Designing a minibinder against ribosomal RNA large subunit methyltransferase H

Our target was ribosomal RNA large subunit methyltransferase H from Alphaproteobacteria, possibly just one domain of it. The site combined helical surfaces with an adjoining loop, and it offered a mixture of hydrophobic side chains, charged groups and exposed backbone.

The target sequence was: MAAVTILAVGRLKRGPETELVSRYQTRLKRLKTSLREFPERQSKSREGVDLLAALPGNSFVIALDEHGDDMASAEFASLLGDRLDQGQVLSFIIGGSDGLADEVRQRADRVIRFGRLTWPHQLVRGLLMEQIYRAETILLGHPYHRV

The starting design, a 67-residue minibinder, was: MSEEEKYEKAKEAVKKAAEEYEKKKKKGDKKAYSNFLLEGYLIVEKIMPDNPDYSGQELLQKFLGLR

A model of the two together, with the target as the first chain:
């Protein structure tokens, strides 16, 4: 069974952001996803230590960063499928309000973003969960998404 | 409601939210941008769930002229 892990800095309080995450997470059938939240620290370097220490073994690491490669849903689905076919764990990293430390970006195998907007970090979890769900539907041939 | 009707409804609702954002921005509201993005995304998710062609974030960016 493929494993997807999301490591996110900051704890969401109950509300629209957590409802978005739950909406898409509960719809996943194959890409079972875990979400771990880490407290914000005095610096993004300290947050980086927590994030990197929590990475599963054999991780393909995708960091979300406003300066990352813009990636459309079809390309994102292909990336995930290719890594899962190779038996890797997919690990996503989401920084806190100050972004990600250089050490995290350096560890990442890909650094991506979703379009041109700089998203509030609390919303990124929901956006990512939607994209993972769309990737699943694309990989299974489901009609949810079209190019 | 047809997909075209949903599209136009969502586009108009995002436009109205963007106008309110601009007013709050001019008043110096430091959270105006982040609140607008949350509201805009939620508008799209409510009106156009499960769009076969675009994710909610893609739709929001299209409505804002960013594609």
């Amino acid at each position: 069974m493929a494993a997807v892990t999301i490591l996110a800095v900051g704890r969401l309080k109950r509300g629209p952001e957590t409802e978005l995450v739950s909406r898409y997470q509960t719809r996943l059938k194959r890409l079972k996803t875990s979400l771990r939240e880490f407290p914000e620290r005095q610096s993004k370097s300290r947050e980086g230590v927590d994030l990197l220490a929590a990475l599963p073994g054999n991780s393909f690491v995708i960091a979300l960063d406003e300066h990352g490669d813009d990636m459309a849903s079809a390309e994102f689905a292909s990336l995930l499928g290719d890594r899962l076919d190779q038996g890797q764990v997919l690990s996503f990293i989401i920084g806190g309000s100050d972004g990600l430390a250089d050490e995290v970006r350096q560890r990442a195998d890909r650094v991506i973003r979703f379009g041109r907007l700089t998203w509030p970090h609390q919303l990124v979890r929901g956006l990512l969960m939607e994209q993972i769900y769309r990737a699943e539907t694309i990989l299974l041939g489901h009609p949810y998404h079209r190019v | 409601m047809s997909e075209e009707e949903k599209y136009e409804k969502a586009k108009e609702a995002v436009k109205k939210a963007a106008e309110e954002y601009e007013k709050k921005k001019k008043k110096g509201d430091k959270k105006a941008y982040s609140n607008f993005l949350l509201e805009g995304y939620l508008i799209v998710e409510k009106i156009m769930p499960d769009n076969p062609d675009y994710s909610g974030q893609e739709l929001l960016q299209k409505f804002l002229g960013l594609r």

All the structures and binding effects here came from computer prediction, and none was measured at the bench.

The binder met the site with its second and third helices and the loop between them. A script made swaps in the best design so far, which we will call the working design, and only a predicted improvement was carried forward.

1. The first step changed Glu58 to Asp in the binder's third helix, and predicted target engagement fell below that of the starting design. Glu58 had only grazed the target's Ala72 and Ser73, and the shorter Asp grazed Ser73 alone. Elsewhere, contacts came and went, including the loss of a hydrogen bond from binder Gln61 to the backbone of target Phe114. These scattered changes offered no clear cause, and Glu58 stayed.

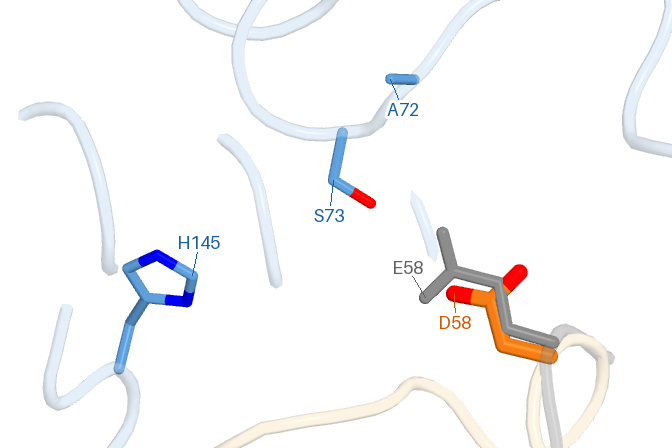
Glu58 to Asp is shown near the target's Ala72, Ser73 and His145, with the old side chain gray, the new one orange and target residues blue. Each close-up shows one of several predicted models, with close polar atoms joined by dashes; the text goes by what most predictions agree on, which may be fewer bonds.

2. With Gln61 changed to Asn, further along that helix, the binder was predicted to underperform the working design. Gln61 had hydrogen-bonded to the backbone of the target's Phe114 and Arg116 while resting against Gly115, Leu117 and Trp119. Asn kept only the contact with Leu117. It carries the same amide on a chain one carbon shorter, so the likely problem was reach.

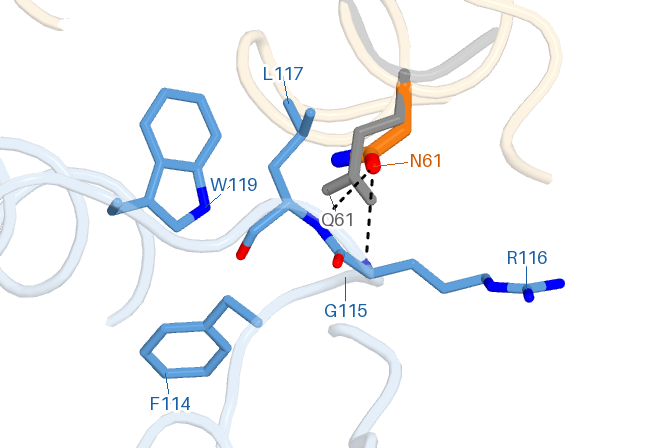
Gln61 to Asn is shown beside the target's Phe114, Gly115, Arg116, Leu117 and Trp119.

3. The Leu37 to Tyr variant, altered in the second helix, was expected to bind far less avidly than the working design. Leu37 had nestled against the target's Leu117, Trp119 and Pro120. With Tyr, the binder could not be placed reliably, so there were no new contacts to read. A large ring with a polar tip may simply not have fitted this hydrophobic spot.

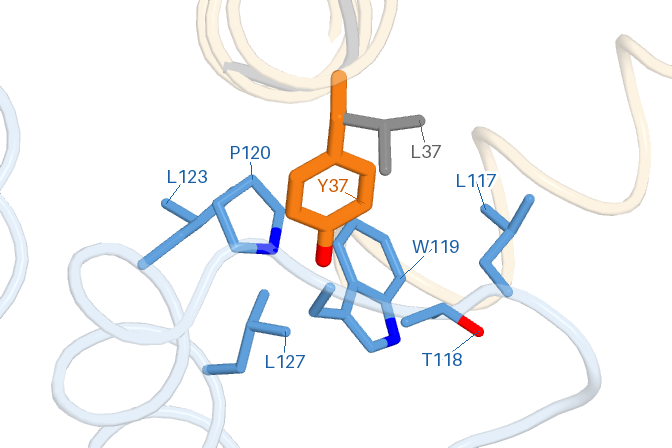
Leu37 to Tyr is laid onto the earlier design's pose, near the target's Leu117, Trp119 and Pro120.

4. Swapping Ser34 to Asp, also in the second helix, improved predicted engagement relative to the working design. Both side chains lay against the target's Pro120, so the contacts did not explain the gain. The added negative charge might have suited a site with several arginines, although no new salt bridge appeared. Asp34 joined the working design.

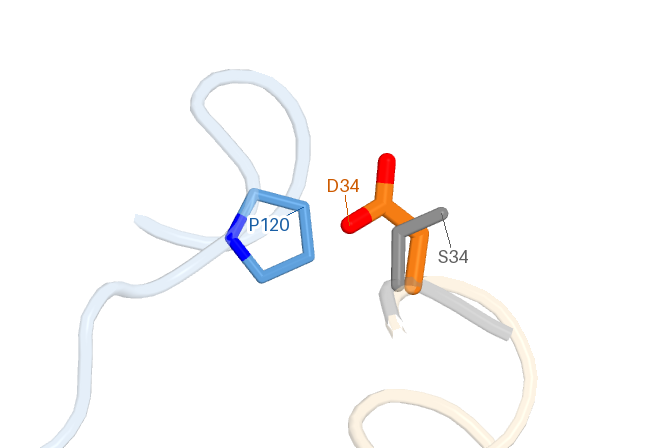
Ser34 to Asp is shown beside the target's Pro120.

5. With Tyr54 changed to Asn in the connecting loop, the binder was predicted to fall far behind the working design. Tyr54 had used its backbone to hydrogen-bond to the target's Arg134, something Asn could in principle also do. Yet the variant gave no trustworthy arrangement of the complex. The swap may have altered the loop's shape, but the cause remained open.

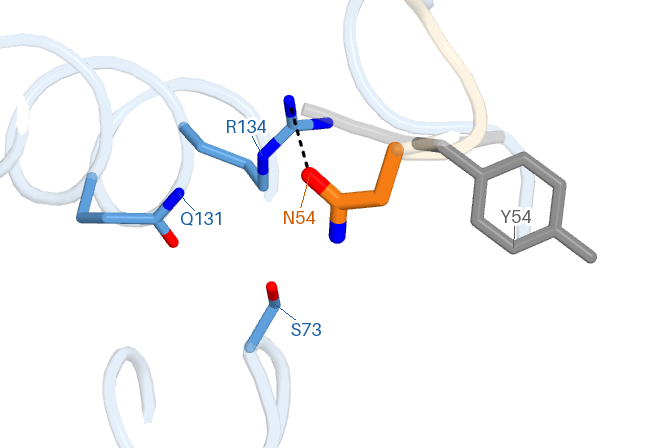
Tyr54 to Asn is shown with the target's Ser73, Gln131 and Arg134.

6. The Gly56 to Thr variant, changed at the start of the third helix, was expected to bind more avidly than the working design. Thr kept glycine's backbone hydrogen bond to the target's Glu130 and added one from its side chain. Meanwhile, binder Tyr41 reached target Leu123, and binder Glu45 no longer sat close to the like charge of Glu130. The gain could have come from filling space or from these adjustments, and need not have depended on the new bond. Thr56 was carried forward.

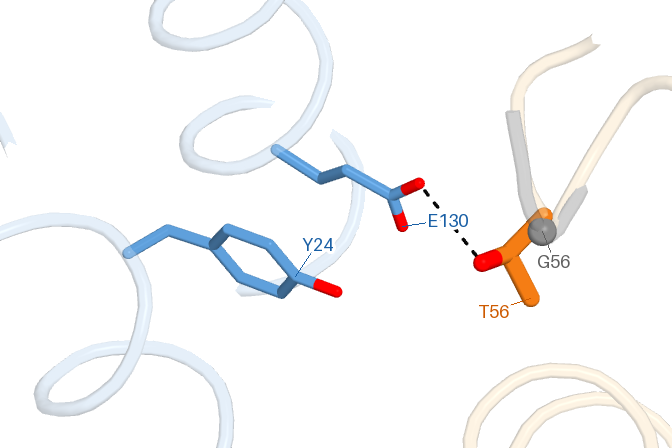
Gly56 to Thr is shown with the target's Tyr24 and Glu130.

7. Changing Gln57 to Tyr together with Glu58 to Asp, both in the third helix, left predicted engagement comparable to the working design's. Gln57 had touched the target's Trp119 and Leu127, and the ring extended this to Phe114, Gly115 and Gln131. However, Asp58 made no lasting contact, and binder Gln61 lost its hold on target Phe114 and Trp119. Gains and losses may have cancelled, and neither swap was kept.

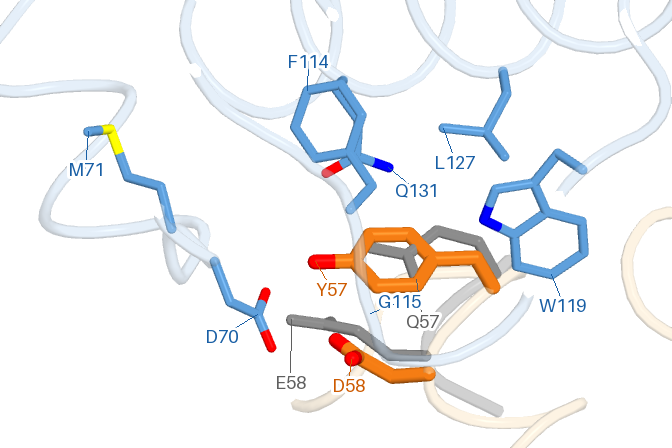
Gln57 to Tyr and Glu58 to Asp are shown with target residues including Phe114, Gly115, Trp119, Leu127 and Gln131.

8. With Tyr54 to Asp and Glu58 to Leu in place, the binder was predicted to do worse than the working design. Asp54 preserved the backbone hydrogen bond to the target's Arg134. Leu58 gave up the faint contact with target Ser73, and binder Gln57 came away from target Leu127. Because the swaps arrived together, we could not assign the loss to either.

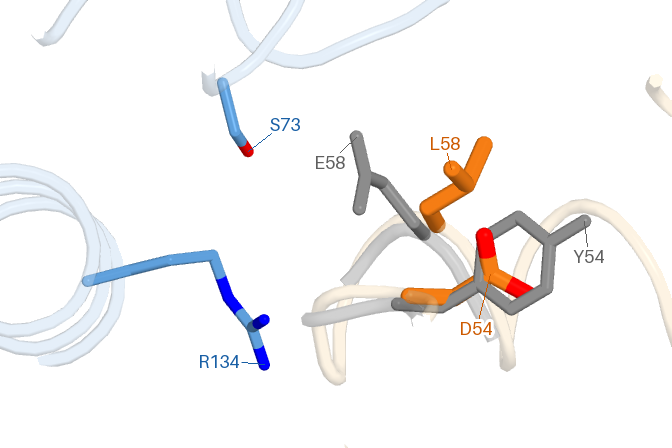
Tyr54 to Asp and Glu58 to Leu are shown with the target's Ser73 and Arg134.

9. The Gln61 to Asn variant, now made alongside Asp34 and Thr56, was expected to bind less avidly than the working design. Here Gln61 had hydrogen-bonded to the backbone of the target's Phe114, Arg116 and Leu117, whereas Asn merely leaned on Leu117. Seeing the same result in a second background strengthened the inference that this position needed length to reach the target's loop.

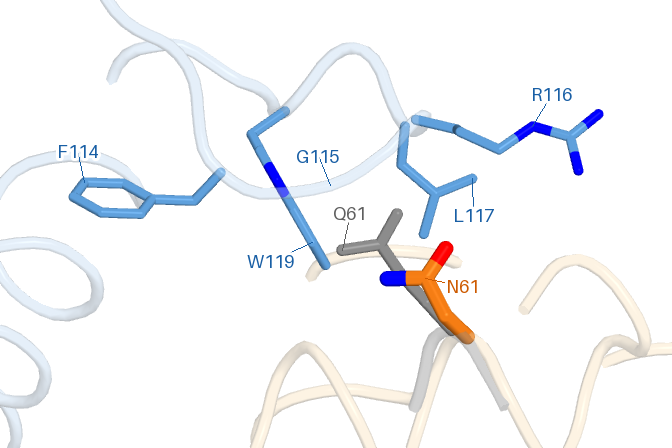
Gln61 to Asn is shown against the target's loop, including Phe114, Arg116 and Leu117.

10. Pairing Leu38 to Ile in the second helix with Thr56 to His in the third reduced predicted engagement relative to the working design. Position 38 traded the target's Pro16 and Glu17 for Pro120, Gln122 and Leu123. His56 retained hydrogen bonding to target Glu130, pressed against it and also bonded to target Tyr24. A richer set of contacts thus did not guarantee a better prediction, and neither swap could be blamed alone.

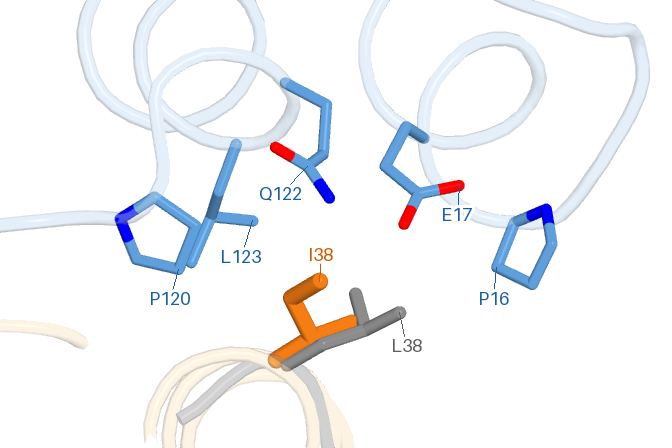
Leu38 to Ile is shown with the target's Pro16, Glu17, Pro120, Gln122 and Leu123.

11. With Glu58 changed to Ser, the binder was predicted to underperform the working design. All that disappeared was a glancing contact with the target's Ser73, which hardly explained the result. Glutamate favors helices more than either Ser or Asp does, so it may have been supporting the binder's third helix.

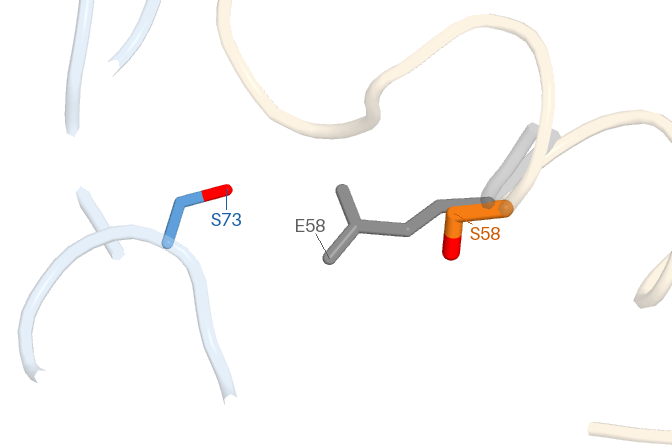
Glu58 to Ser is shown near the target's Ser73.

12. The variant combining Leu60 to Met in the third helix with Leu66 to Val in the tail was expected to bind about as well as the working design. Position 60 still rested on the target's Trp119, and position 66 on its Leu117. These contacts seemed to tolerate other hydrophobic shapes, at least as a pair. Both leucines stayed.

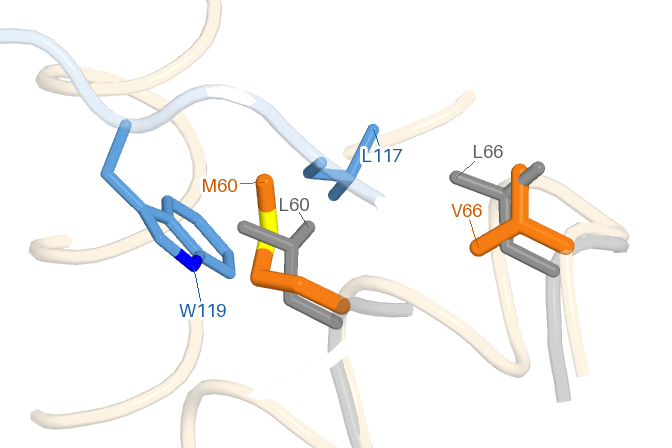
Leu60 to Met and Leu66 to Val are shown with the target's Leu117 and Trp119.

13. Swapping Leu37 to Val along with Gln61 to Glu raised predicted engagement above the working design's. The smaller Val kept its contacts with the target's Trp119 and Pro120. Glu61, as long as Gln, still hydrogen-bonded to the backbone of target Arg116 and Leu117, though it let go of Phe114 and Trp119. Binder Tyr33 and Leu60 settled against target Thr118 and Leu117 respectively, while binder Ser55 and Gln57 lost some packing. A carboxylate accepts hydrogen bonds well from backbone amides, which may have helped, but neither swap was tested alone. Both entered the working design.

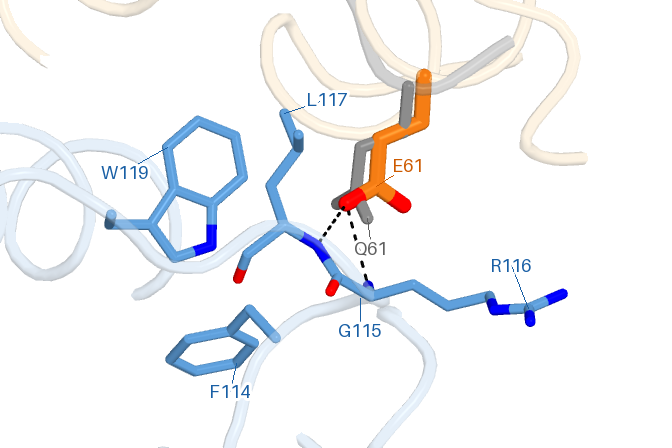
Gln61 to Glu is shown with the target's Phe114, Gly115, Arg116, Leu117 and Trp119.

14. With Glu61 changed to Phe, the binder was predicted to perform far worse than the working design. The ring lay against the target's Gly115 and Leu117 and added Trp119, but it could not make the hydrogen bonds to the backbone of Arg116 and Leu117. Extra hydrophobic contact apparently could not make up for leaving those polar groups without their partner.

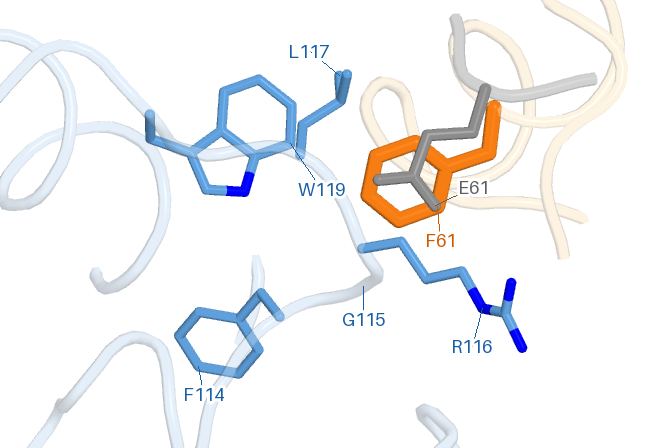
Glu61 to Phe is shown beside the target's Gly115, Arg116, Leu117 and Trp119.

15. The variant carrying Glu61 to Met and Leu66 to Arg was expected to bind far less avidly than the working design. Met, like Phe, touched the target's Gly115, Leu117 and Trp119 without bonding to the backbone. Arg66 still met target Leu117 but brought a charge to a hydrophobic contact, and several contacts shifted elsewhere. The result fitted a need for hydrogen bonding at position 61, although Arg66 may have contributed.

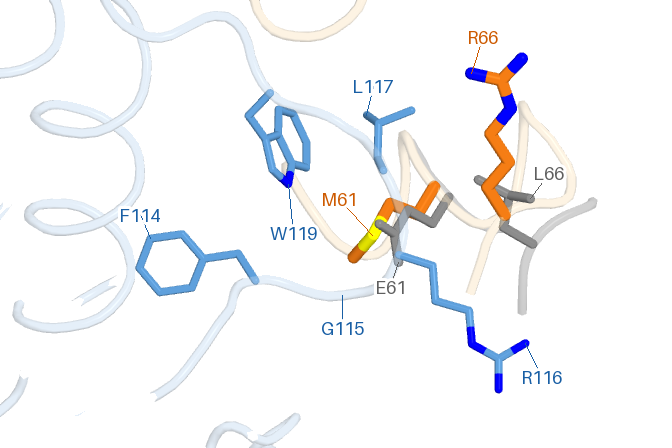
Glu61 to Met and Leu66 to Arg are shown with the target's Gly115, Arg116, Leu117 and Trp119.

16. Changing Tyr54 to Arg in the loop and Arg67 to Gln at the binder's end gave predicted engagement similar to the working design's. By now Tyr54 only brushed the target's Arg134, and Arg54 did the same. Gln67 just reached target Arg116, where Arg67 had had no stable partner, and binder Leu64 lost contact with target Leu117. Such marginal contacts were consistent with little change, and neither swap was adopted.

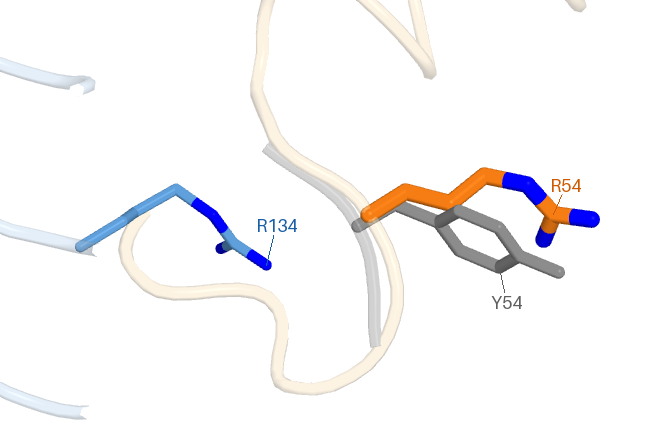
Tyr54 to Arg is shown near the target's Arg134.

17. With Ser55 changed to Gln in the connecting loop, the binder was predicted to trail the working design by a wide margin. Ser55 had hydrogen-bonded to the target's Gln131, whereas the longer side chain found no consistent partner and the whole binder shifted. Despite new contacts elsewhere, binder Tyr41 and the Thr56 backbone lost hydrogen bonds to target Glu130, as did the backbone of binder Pro52 to target Arg134. A small side chain here probably allowed the loop to sit close.

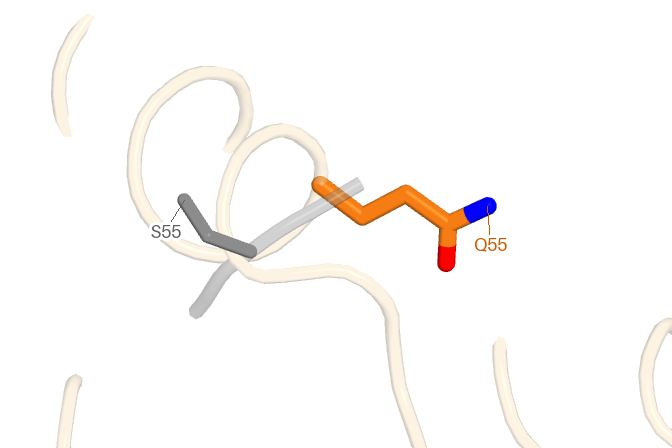
Ser55 to Gln is shown with the old binder laid onto the new pose and no target residue near enough to draw.

18. The Tyr54 to Trp variant was expected to bind about as avidly as the working design. Trp54 made a backbone hydrogen bond to the target's Arg134 while binder Pro52 lost its own, and binder Ser55 and Gln57 regained some packing. The loop seemed to have exchanged one grip for an equivalent one, and Tyr54 remained.

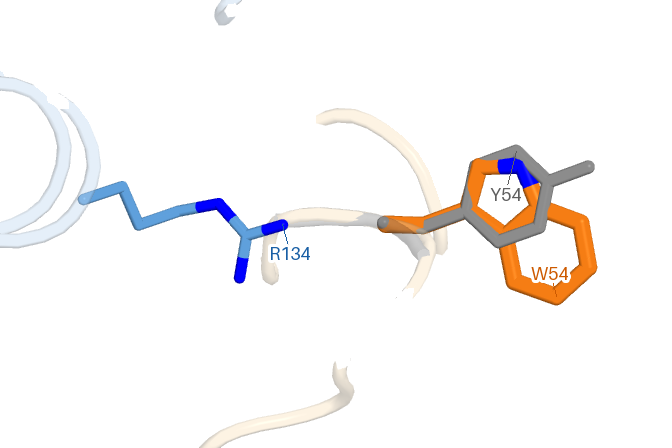
Tyr54 to Trp is shown beside the target's Arg134.

19. Swapping Thr56 to Ile left predicted engagement level with the working design's. Ile rested against the target's Glu130 without threonine's hydrogen bonds, and binder Tyr41 also lost its bond to that residue, amid other gains and losses. Since Thr and Ile both branch next to the backbone, shape may have mattered more here than the hydroxyl. Thr56 was retained.

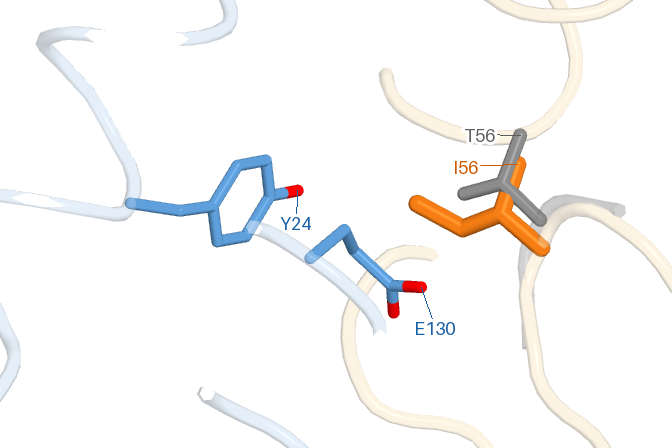
Thr56 to Ile is shown with the target's Tyr24 and Glu130.

The best design overall was the one from step 13, carrying Ser34 to Asp, Leu37 to Val, Gly56 to Thr and Gln61 to Glu. It was predicted to bind far better than the starting design, and its interface was modelled with confidence.

Its sequence was: MSEEEKYEKAKEAVKKAAEEYEKKKKKGDKKAYDNFVLEGYLIVEKIMPDNPDYSTQELLEKFLGLR

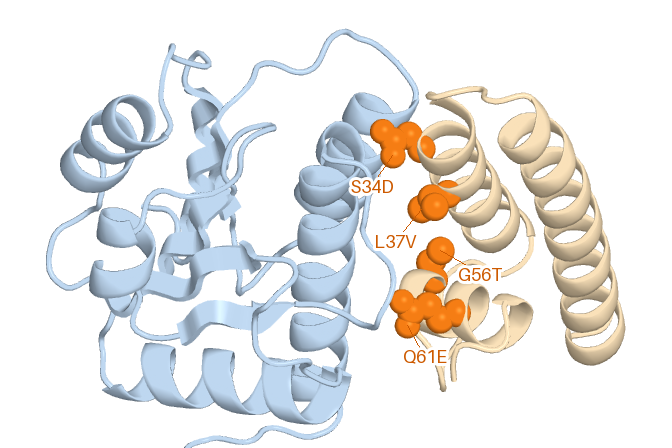
The whole final complex is shown with the target pale blue, the binder pale orange and the side chains that differ from the start as orange spheres.

So what did this target want from a binder? At the target's loop, the predictions favored a long hydrogen-bonding side chain at binder position 61, Glu or Gln, able to reach the backbone around Arg116 and Leu117. Around it, they favored hydrophobic cover for the target's Leu117, Trp119 and Pro120, with Val or Leu at binder position 37 and nonpolar residues at 60 and 66. Asp was preferred to Ser at 34.

At the target's helices, the predictions favored a small Ser at binder position 55, facing target Gln131, and a branched Thr or Ile at 56, facing target Glu130. Binder Tyr41 also bonded to Glu130, while binder Glu45 and Asp50 formed salt bridges with target Arg23 and Arg27, though these binder positions were never varied.

The swaps to avoid, by these predictions, were a shorter or nonpolar side chain at binder position 61, Tyr at 37, Gln at 55 and Asn at 54, where Tyr and Trp both served. The predictions also favored keeping the binder's Glu58, even though it scarcely met the target.